The target is the bacterial enzyme diaminobutyrate--2-oxoglutarate transaminase.

Target sequence: MAAGLATLRFIKEQELPERARLLGERLQHRLDALADRQDCIGDVRGLGLMVGVEIVDGREQPDRLGHIPASPRLAAQIQQECLKCGLILEVGGRHSSVIRFLPPLIITEEQVDEIIDRFSEAVQAAREALSC

Starting antibody Fv, with heavy (HC) and light (LC) chains each numbered sequentially: VH: DVQLQESGPSLVKPSQTLSLTCSVTGDSITSNSLSWIRKFPGNRLEYMGYVRHNDRKFYNPSLKSRISITRDTSKNQYYLDLNSVTTEDTATYYCANRNKSYWGQGTLVTVSA VL: DIVLTQSPATLSVTPGNSVSLSCRASQSITDELHWYQQKSHESPRLLIKYVNDRASGIPSRFSGSGSGTDFTLSINSVETEDFGMYFCQQDLDWPATFGGGTKLEIK

Backbone model:
Amino acid sequence: MAAGLATLRFIKEQELPERARLLGERLQHRLDALADRQDCIGDVRGLGLMVGVEIVDGREQPDRLGHIPASPRLAAQIQQECLKCGLILEVGGRHSSVIRFLPPLIITEEQVDEIIDRFSEAVQAAREALSC
Amino acid sequence: DVQLQESGPSLVKPSQTLSLTCSVTGDSITSNSLSWIRKFPGNRLEYMGYVRHNDRKFYNPSLKSRISITRDTSKNQYYLDLNSVTTEDTATYYCANRNKSYWGQGTLVTVSA
Amino acid sequence: DIVLTQSPATLSVTPGNSVSLSCRASQSITDELHWYQQKSHESPRLLIKYVNDRASGIPSRFSGSGSGTDFTLSINSVETEDFGMYFCQQDLDWPATFGGGTKLEIK
Repeated sequence: MAAGLATLRFIKEQELPERARLLGERLQHRLDALADRQDCIGDVRGLGLMVGVEIVDGREQPDRLGHIPASPRLAAQIQQECLKCGLILEVGGRHSSVIRFLPPLIITEEQVDEIIDRFSEAVQAAREALSC
Repeated sequence: DVQLQESGPSLVKPSQTLSLTCSVTGDSITSNSLSWIRKFPGNRLEYMGYVRHNDRKFYNPSLKSRISITRDTSKNQYYLDLNSVTTEDTATYYCANRNKSYWGQGTLVTVSA
Repeated sequence: DIVLTQSPATLSVTPGNSVSLSCRASQSITDELHWYQQKSHESPRLLIKYVNDRASGIPSRFSGSGSGTDFTLSINSVETEDFGMYFCQQDLDWPATFGGGTKLEIK
């Protein structure tokens, strides 16, 4: 009984589920800010620290449902640029155009910020490499 | 031409819910995002929250238990609900697109008994 | 929350002269600093995004500079339509925050 209660108090006092939710919101907000300046980022969605970013052709117009065509070539280039700066991200989704962030639960705010800084640099480098 | 226009009551009693509408003309809201921002007496601005095209919402933590931002794409409108208001919620309320290149005219809401 | 401190609170200037408005952040906000103008009885208007990128339709007499924690809005040869309030805003860290404003008024 005492050990179980101490464990539950630790989880509650550390606020690990709430911390994961808040860090996920930080990550998504920072990605929204990037999307505001980079038209190749079409959609940001996530649950907690599990976040996906759809890469689109920013030169295309949305269709009637608000969809912009996916850009799997740019997504792949972004992944390669991320790797060059030490950021390992997955590319997936139906059209191989969704970049997935799965940071560990114990990640810090500073590490979230660093991930986004590196991702932002990689997006810019990828766009330059593909002239898009 | 995208235009944003706030509407709602100008006077609300303490403890009630403040409800505002942002009507959008000149573009569909289905692929866009919207922010609510208020200006208090004394020129202090507060970013209340935003909603994205996929209904993802971010609320200022100072308001999170009281604020709700919603939309109705068939009416091309966004909504702000702020529960349990006090006189400290007296402000001019603005809607603006996410990157703030377009703003509504603002609506003054006074919270008074 | 990131605090943005604007100075001076009020700046009096004769039209034709140039001015600089300061915004200081409590921690680094990289280049996520934006400037807004608000004239009496009007809504805020975006002037400059990302430190130095003038918004559409903004005259070239407005320019921005700075990085990290210290940012400046410069108005070269102030015109009579420029009087009003100026606010800086960061959108790096949630919640996004505004500075307290600088009132630009006629001397």

All structures and effects described here are predictions from a structural model, plausible but untested by experiment.

The first variant is HC S31->L + HC R98->K + LC Y50->G. HC S31 grazes target G66, HC R98 forms a salt bridge with target D36, and LC Y50 rests against target R37. The predicted effect is strongly negative. The model cannot place this variant reliably, so its contacts are unknown. A shortened basic side chain and a missing aromatic ring are both possible causes.

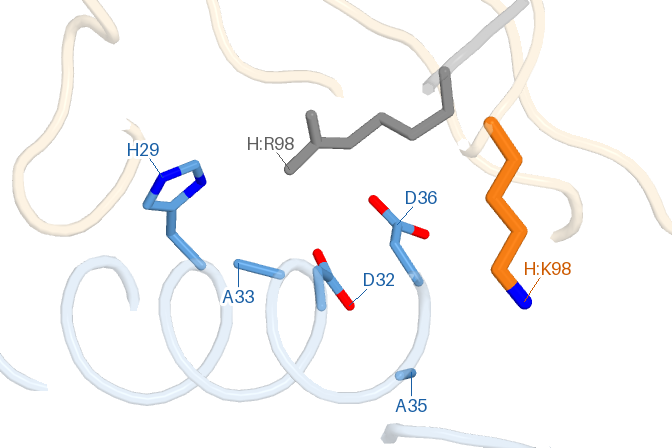
HC R98->K near target D32 and D36, with the old side chain gray, the new one orange and target residues blue. Only one of the repeated predictions is pictured each time, with dashes for its possible hydrogen bonds; a bond that most other predictions lack is treated as absent in the text.

LC D93->Y, again made on the starting design, replaces an aspartate that pairs with target R26. The predicted effect is strongly positive, making this the best design so far. The tyrosine lies against target R26, R30 and D113. An aromatic ring can cover the long stems and flat ends of arginines, and that broad contact probably outweighs one exposed salt bridge.

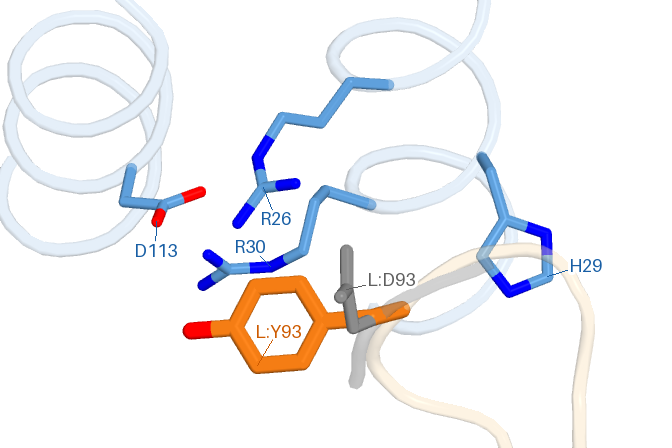
LC D93->Y with target R26, H29, R30 and D113.

HC R56->V removes an arginine that forms a salt bridge with target D32, packs against target V44 and hydrogen-bonds to its backbone. The predicted effect is neutral, and the mutation is not kept. Valine only brushes target Q28, and HC R52 loses its salt bridge to target D36. The arginine's contacts may barely repay the cost of immobilizing and desolvating it.

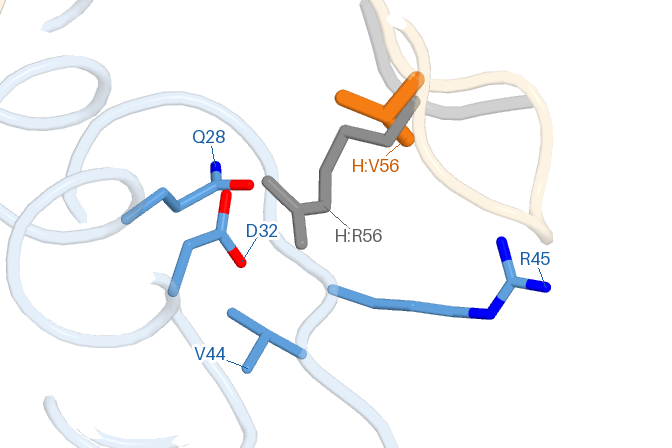
HC R56->V with target Q28, D32, V44 and R45.

LC Y93->N exchanges the ring lying on target R26, R30 and D113 for a small amide. Here the predicted effect is negative, so tyrosine stays. Asparagine makes only glancing contact with target R26, H29 and R30. This suggests that the earlier gain owes much to the ring itself, beyond the removal of a charge.

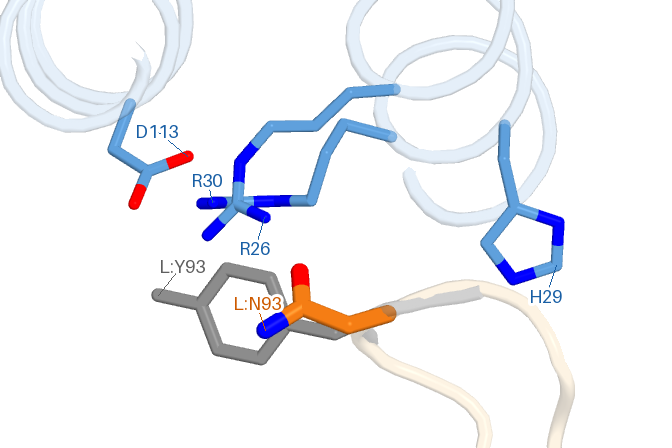
LC Y93->N with target R26, H29, R30 and D113.

Next comes HC R52->N + HC F58->L + HC N99->K + LC T30->Q. HC R52 forms salt bridges with target D32 and D36, HC F58 covers target E25, Q28 and H29, and the other two have no stable contact. With a positive predicted effect, this becomes the best design so far. HC K99 packs against target D36 and hydrogen-bonds to its backbone, while LC Q30 hydrogen-bonds to target D117. HC L58 retains target E25 and H29, and HC N52 holds no partner. The two longer side chains may help by extending the interface, although no mutation can be credited individually.

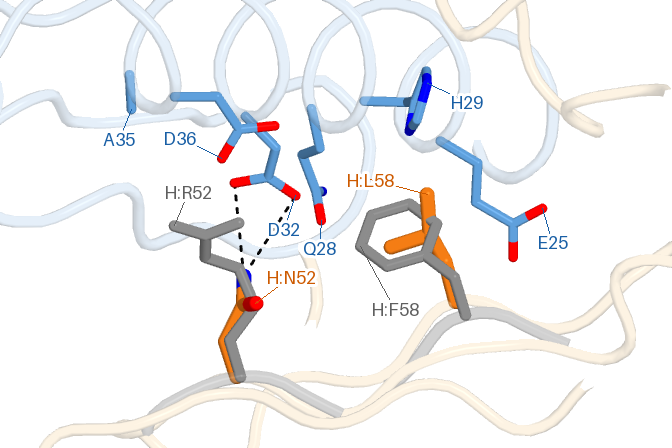
HC F58->L + HC R52->N with target E25, Q28, H29, D32 and D36.

HC S31->W + LC Y50->S + LC D91->A + LC L92->N alters both chains. HC S31 skims target G66, LC Y50 and LC L92 pack against target R37 and R30 respectively, and LC D91 hydrogen-bonds to target H29 through both side chain and backbone. The predicted effect is negative by a wide margin, and the variant is dropped. Tryptophan reaches target L65 and G66, but serine hardly meets target R37, and LC A91 and LC N92 are left with backbone hydrogen bonds. Weaker packing on the two arginines and the lost bond to the histidine probably outweigh the added surface.

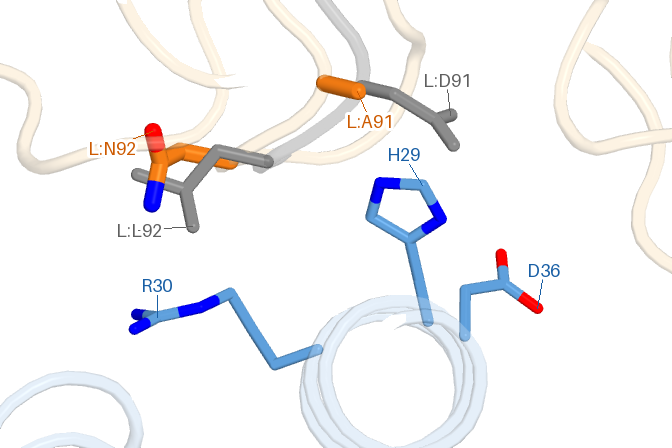
LC D91->A + LC L92->N with target H29, R30 and D36.

HC H53->R + HC N54->A + HC R56->V reworks CDR-H2. HC H53 and HC N54 hydrogen-bond to target D43, HC N54 and HC R56 bond to the backbone of target V44, and HC R56 also contacts target Q28 and D32. The predicted effect is positive, and all three carry forward in the best design so far. HC R53 forms a salt bridge with target D43, packs against target G42 and bonds to the backbone of target G66. HC A54 sits against target D43 and R45, hydrogen-bonding to the latter through its own backbone. HC V56 rests on target Q28, and HC N52 takes over the bond to target V44. Since the valine was neutral alone, the gain probably involves the other two mutations or a better fit of the whole loop.

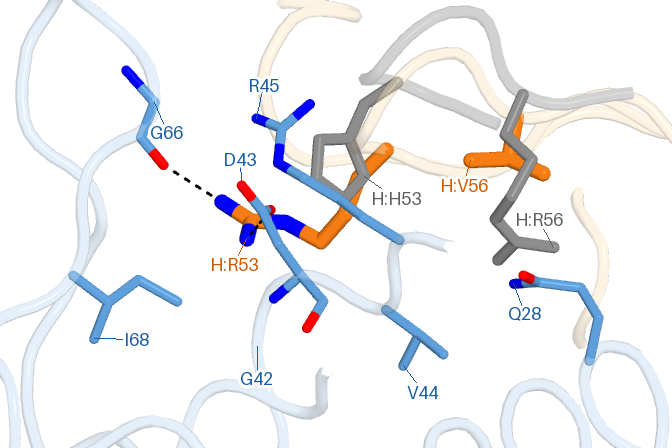
HC R56->V + HC H53->R with target Q28, G42, D43, V44 and G66.

In HC T30->A + HC R98->F + LC L92->I + LC Y93->S, the threonine lies loosely beside target R64 to G66 and the arginine pairs with target D36. The leucine contacts target H29 and R30, and the tyrosine covers target R26, R30 and D113. The set has a negative predicted effect and is discarded. Alanine remains peripheral and isoleucine still meets target R30, but phenylalanine finds no partner and serine scarcely reaches the helix. The missing salt bridge and tyrosine ring are the likeliest causes.

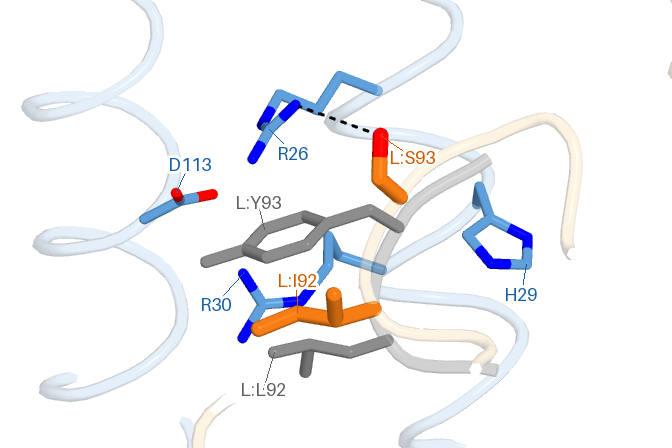
LC Y93->S + LC L92->I with target R26, H29, R30 and D113.

HC Y50->E replaces a tyrosine that packs against target H29 and D32 and hydrogen-bonds to the latter. This single change has a large negative predicted effect, so tyrosine is retained. Glutamate loses those contacts and puts a negative charge beside target D32. Charge repulsion and lost packing probably act together.

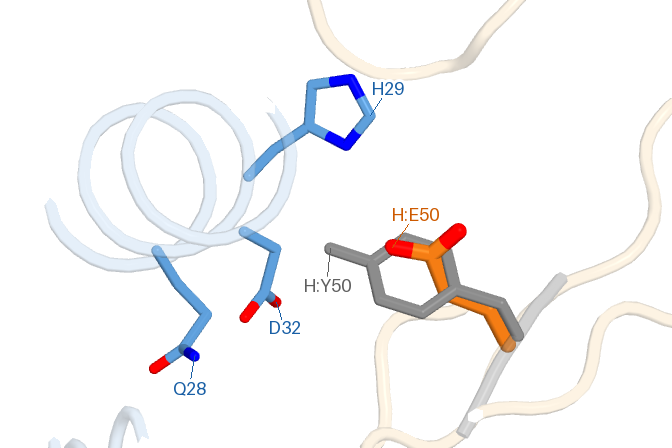
HC Y50->E with target Q28, H29 and D32.

The next variant is HC A54->P + HC L58->N + LC L92->I. HC A54 contacts target D43 and R45, HC L58 covers target E25, Q28 and H29, and LC L92 meets target H29 and R30. Its predicted effect is negative, leaving the best design so far unchanged. Proline keeps the packing but, lacking a backbone NH, loses the hydrogen bond to target R45. Asparagine contacts only target E25, and isoleucine loses the backbone bond to target H29. Any of these losses could contribute.

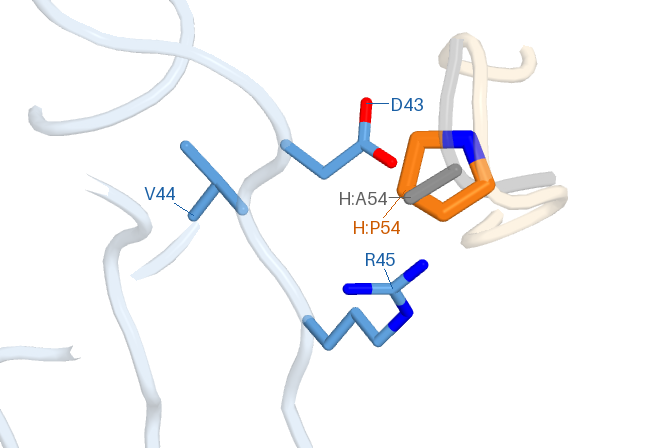
HC A54->P with target D43, V44 and R45.

HC V56->I adds one carbon to the side chain resting on target Q28. The predicted effect is negligible, and valine stays. Isoleucine also reaches target R45, apparently to little benefit. With arginine, valine and isoleucine performing similarly in single substitutions, this position seems tolerant.

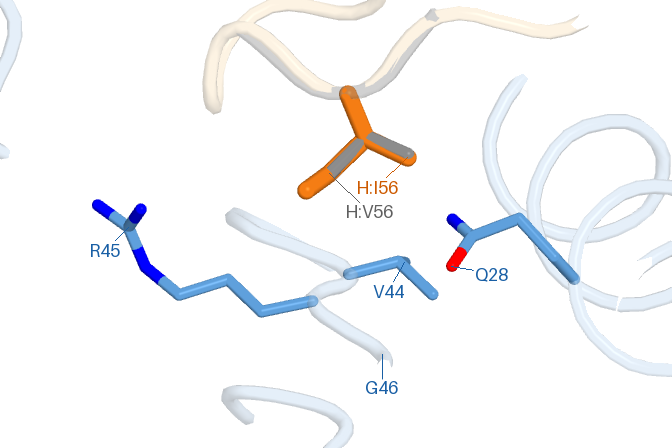
HC V56->I with target Q28, V44, R45 and G46.

HC L34->W enlarges a CDR-H1 residue that has no stable target contact. The predicted effect is neutral, and the mutation is set aside. Tryptophan does not engage the target either. HC R53 shifts its hydrogen bonding from the backbone of target G66 to that of target I41 and G42, seemingly an even trade.

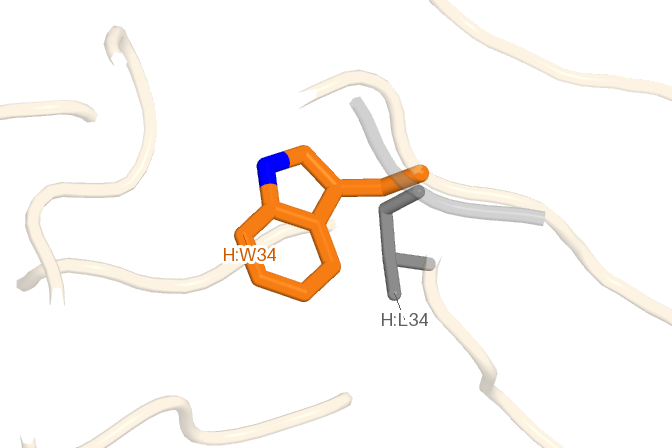
HC L34->W, with no target residue near enough to be drawn.

HC T30->Y + HC N52->S + HC L58->N + LC D31->E follows. HC T30 lies near target L65, HC N52 hydrogen-bonds to target D32 and the V44 backbone, HC L58 covers target E25, Q28 and H29, and LC D31 pairs with target R37. The predicted effect is sharply negative, and none is kept. Tyrosine packs against target L65, but serine loses both hydrogen bonds, while the new asparagine and glutamate barely reach their partners. Losing three anchors at once probably explains the size of the drop. Even with its charge preserved, LC E31 fails to keep the salt bridge.

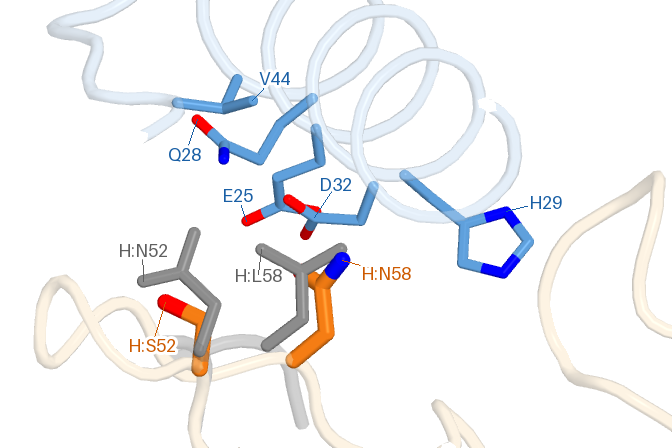
HC L58->N + HC N52->S with target E25, Q28, H29, D32 and V44.

HC N52->T + HC R53->L + HC V56->I + LC D31->E changes residues that contact target D32, D43, Q28 and R37 respectively. A negative predicted effect rules out this combination. Threonine loses the asparagine's hydrogen bonds, and neither leucine nor glutamate preserves its predecessor's salt bridge. Isoleucine packs against target Q28 and R45, as it did when neutral on its own, so the lost polar contacts are the more likely cause.

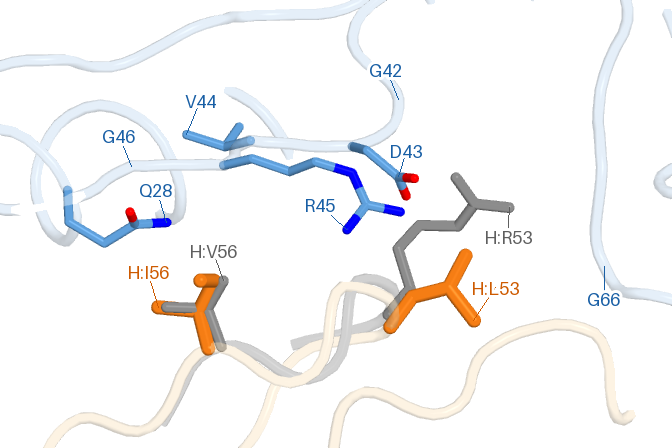
HC V56->I + HC R53->L with target Q28, D43, R45 and G66.

HC L58->M + LC D91->E + LC L92->I + LC Y93->D changes four residues facing one helix. HC L58 covers target E25, Q28 and H29, LC D91 and LC L92 bond to target H29, and LC L92 and LC Y93 pack around target R30. Overall the predicted effect is neutral, and the variant is not adopted. Methionine keeps target E25 and Q28, glutamate bonds to target H29, isoleucine meets target R30, and aspartate restores the salt bridge to target R26. Giving up the tyrosine might be expected to cost more. The other mutations may compensate, but the contacts do not show how.

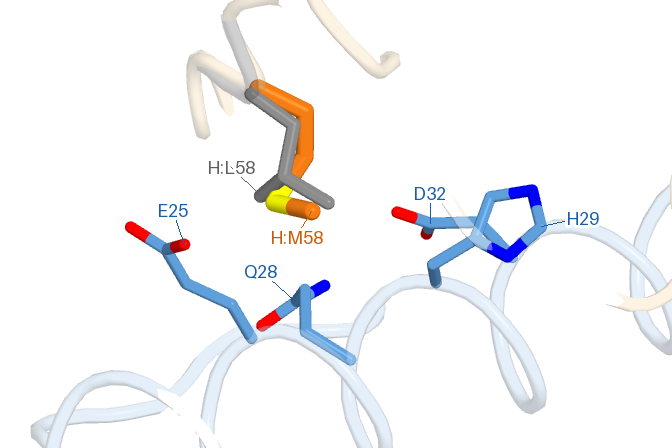
HC L58->M with target E25, Q28, H29 and D32.

In HC K57->I + HC R98->H + HC K100->D + LC I29->V, only the arginine has a stable target contact, packing and pairing with target D36. The predicted effect is negative, so the original residues remain. None of the replacements engages the target. The lost salt bridge is the simplest explanation, though trading two lysines for a neutral and an acidic residue may also matter near this acidic patch.

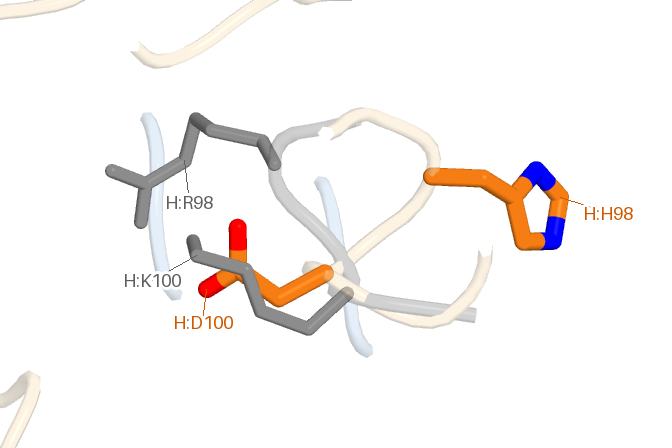
HC R98->H + HC K100->D, with the previous binder overlaid on the new pose and no target residue near enough to be drawn.

HC T30->D changes a residue that lightly touches target R64, L65 and G66. The predicted effect is essentially nil, and threonine stays. Aspartate packs against target L65 but forms no salt bridge with target R64, which may be why its charge adds nothing.

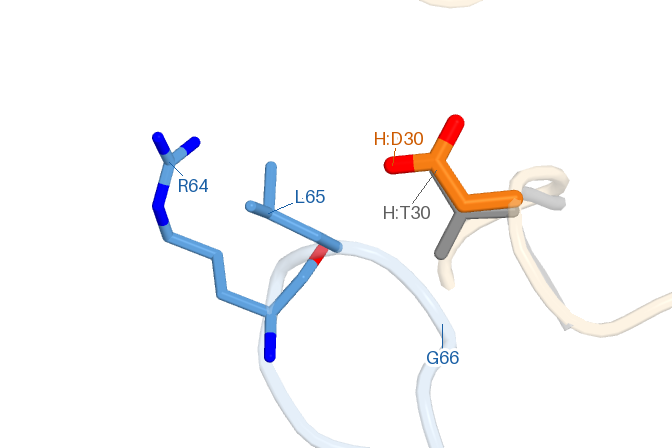
HC T30->D with target R64, L65 and G66.

The best design overall carries HC R52->N + HC H53->R + HC N54->A + HC R56->V + HC F58->L + HC N99->K + LC T30->Q + LC D93->Y. Its predicted improvement over the start is large, and its interface is modelled with confidence.

Final sequence: VH: DVQLQESGPSLVKPSQTLSLTCSVTGDSITSNSLSWIRKFPGNRLEYMGYVNRADVKLYNPSLKSRISITRDTSKNQYYLDLNSVTTEDTATYYCANRKKSYWGQGTLVTVSA VL: DIVLTQSPATLSVTPGNSVSLSCRASQSIQDELHWYQQKSHESPRLLIKYVNDRASGIPSRFSGSGSGTDFTLSINSVETEDFGMYFCQQDLYWPATFGGGTKLEIK

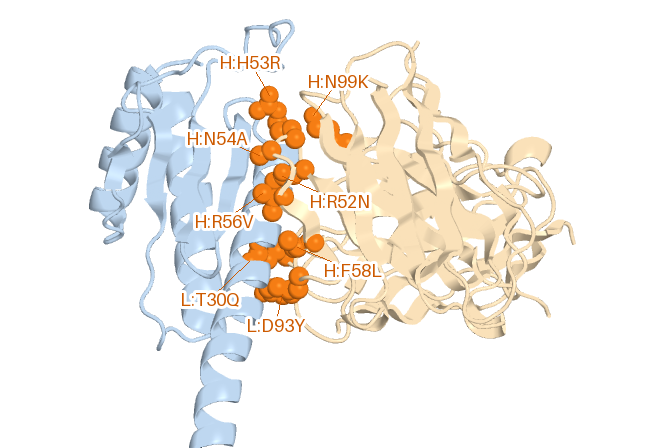
The whole final complex, with the target pale blue, the binder pale orange and side chains that differ from the start as orange spheres.

The predictions favor a binder that covers the target helix from E25 to R37 with aromatic and aliphatic side chains while pairing with selected charges. The clearest preferences are for tyrosine at HC 50, against target H29 and D32, and at LC 93, across target R26 and R30. HC L58, LC L92, LC Y50 and the unvaried LC W94 extend that packing.

Evidence for the polar contacts comes mostly from combined mutations. It favors HC R98 and HC K99 at target D36, HC R53 at target D43, and LC D31 alongside the unvaried LC E32 at target R37. Hydrogen bonds come from HC N52 to target D32 and V44, the HC A54 backbone to target R45, an acidic LC 91 to target H29, and LC Q30 to target D117. HC 30, 34 and 56 tolerate the single substitutions tried. The predictions argue against placing an acid beside target D32, replacing packing residues with small polar ones, or assuming that a side chain of the same charge will keep a salt bridge.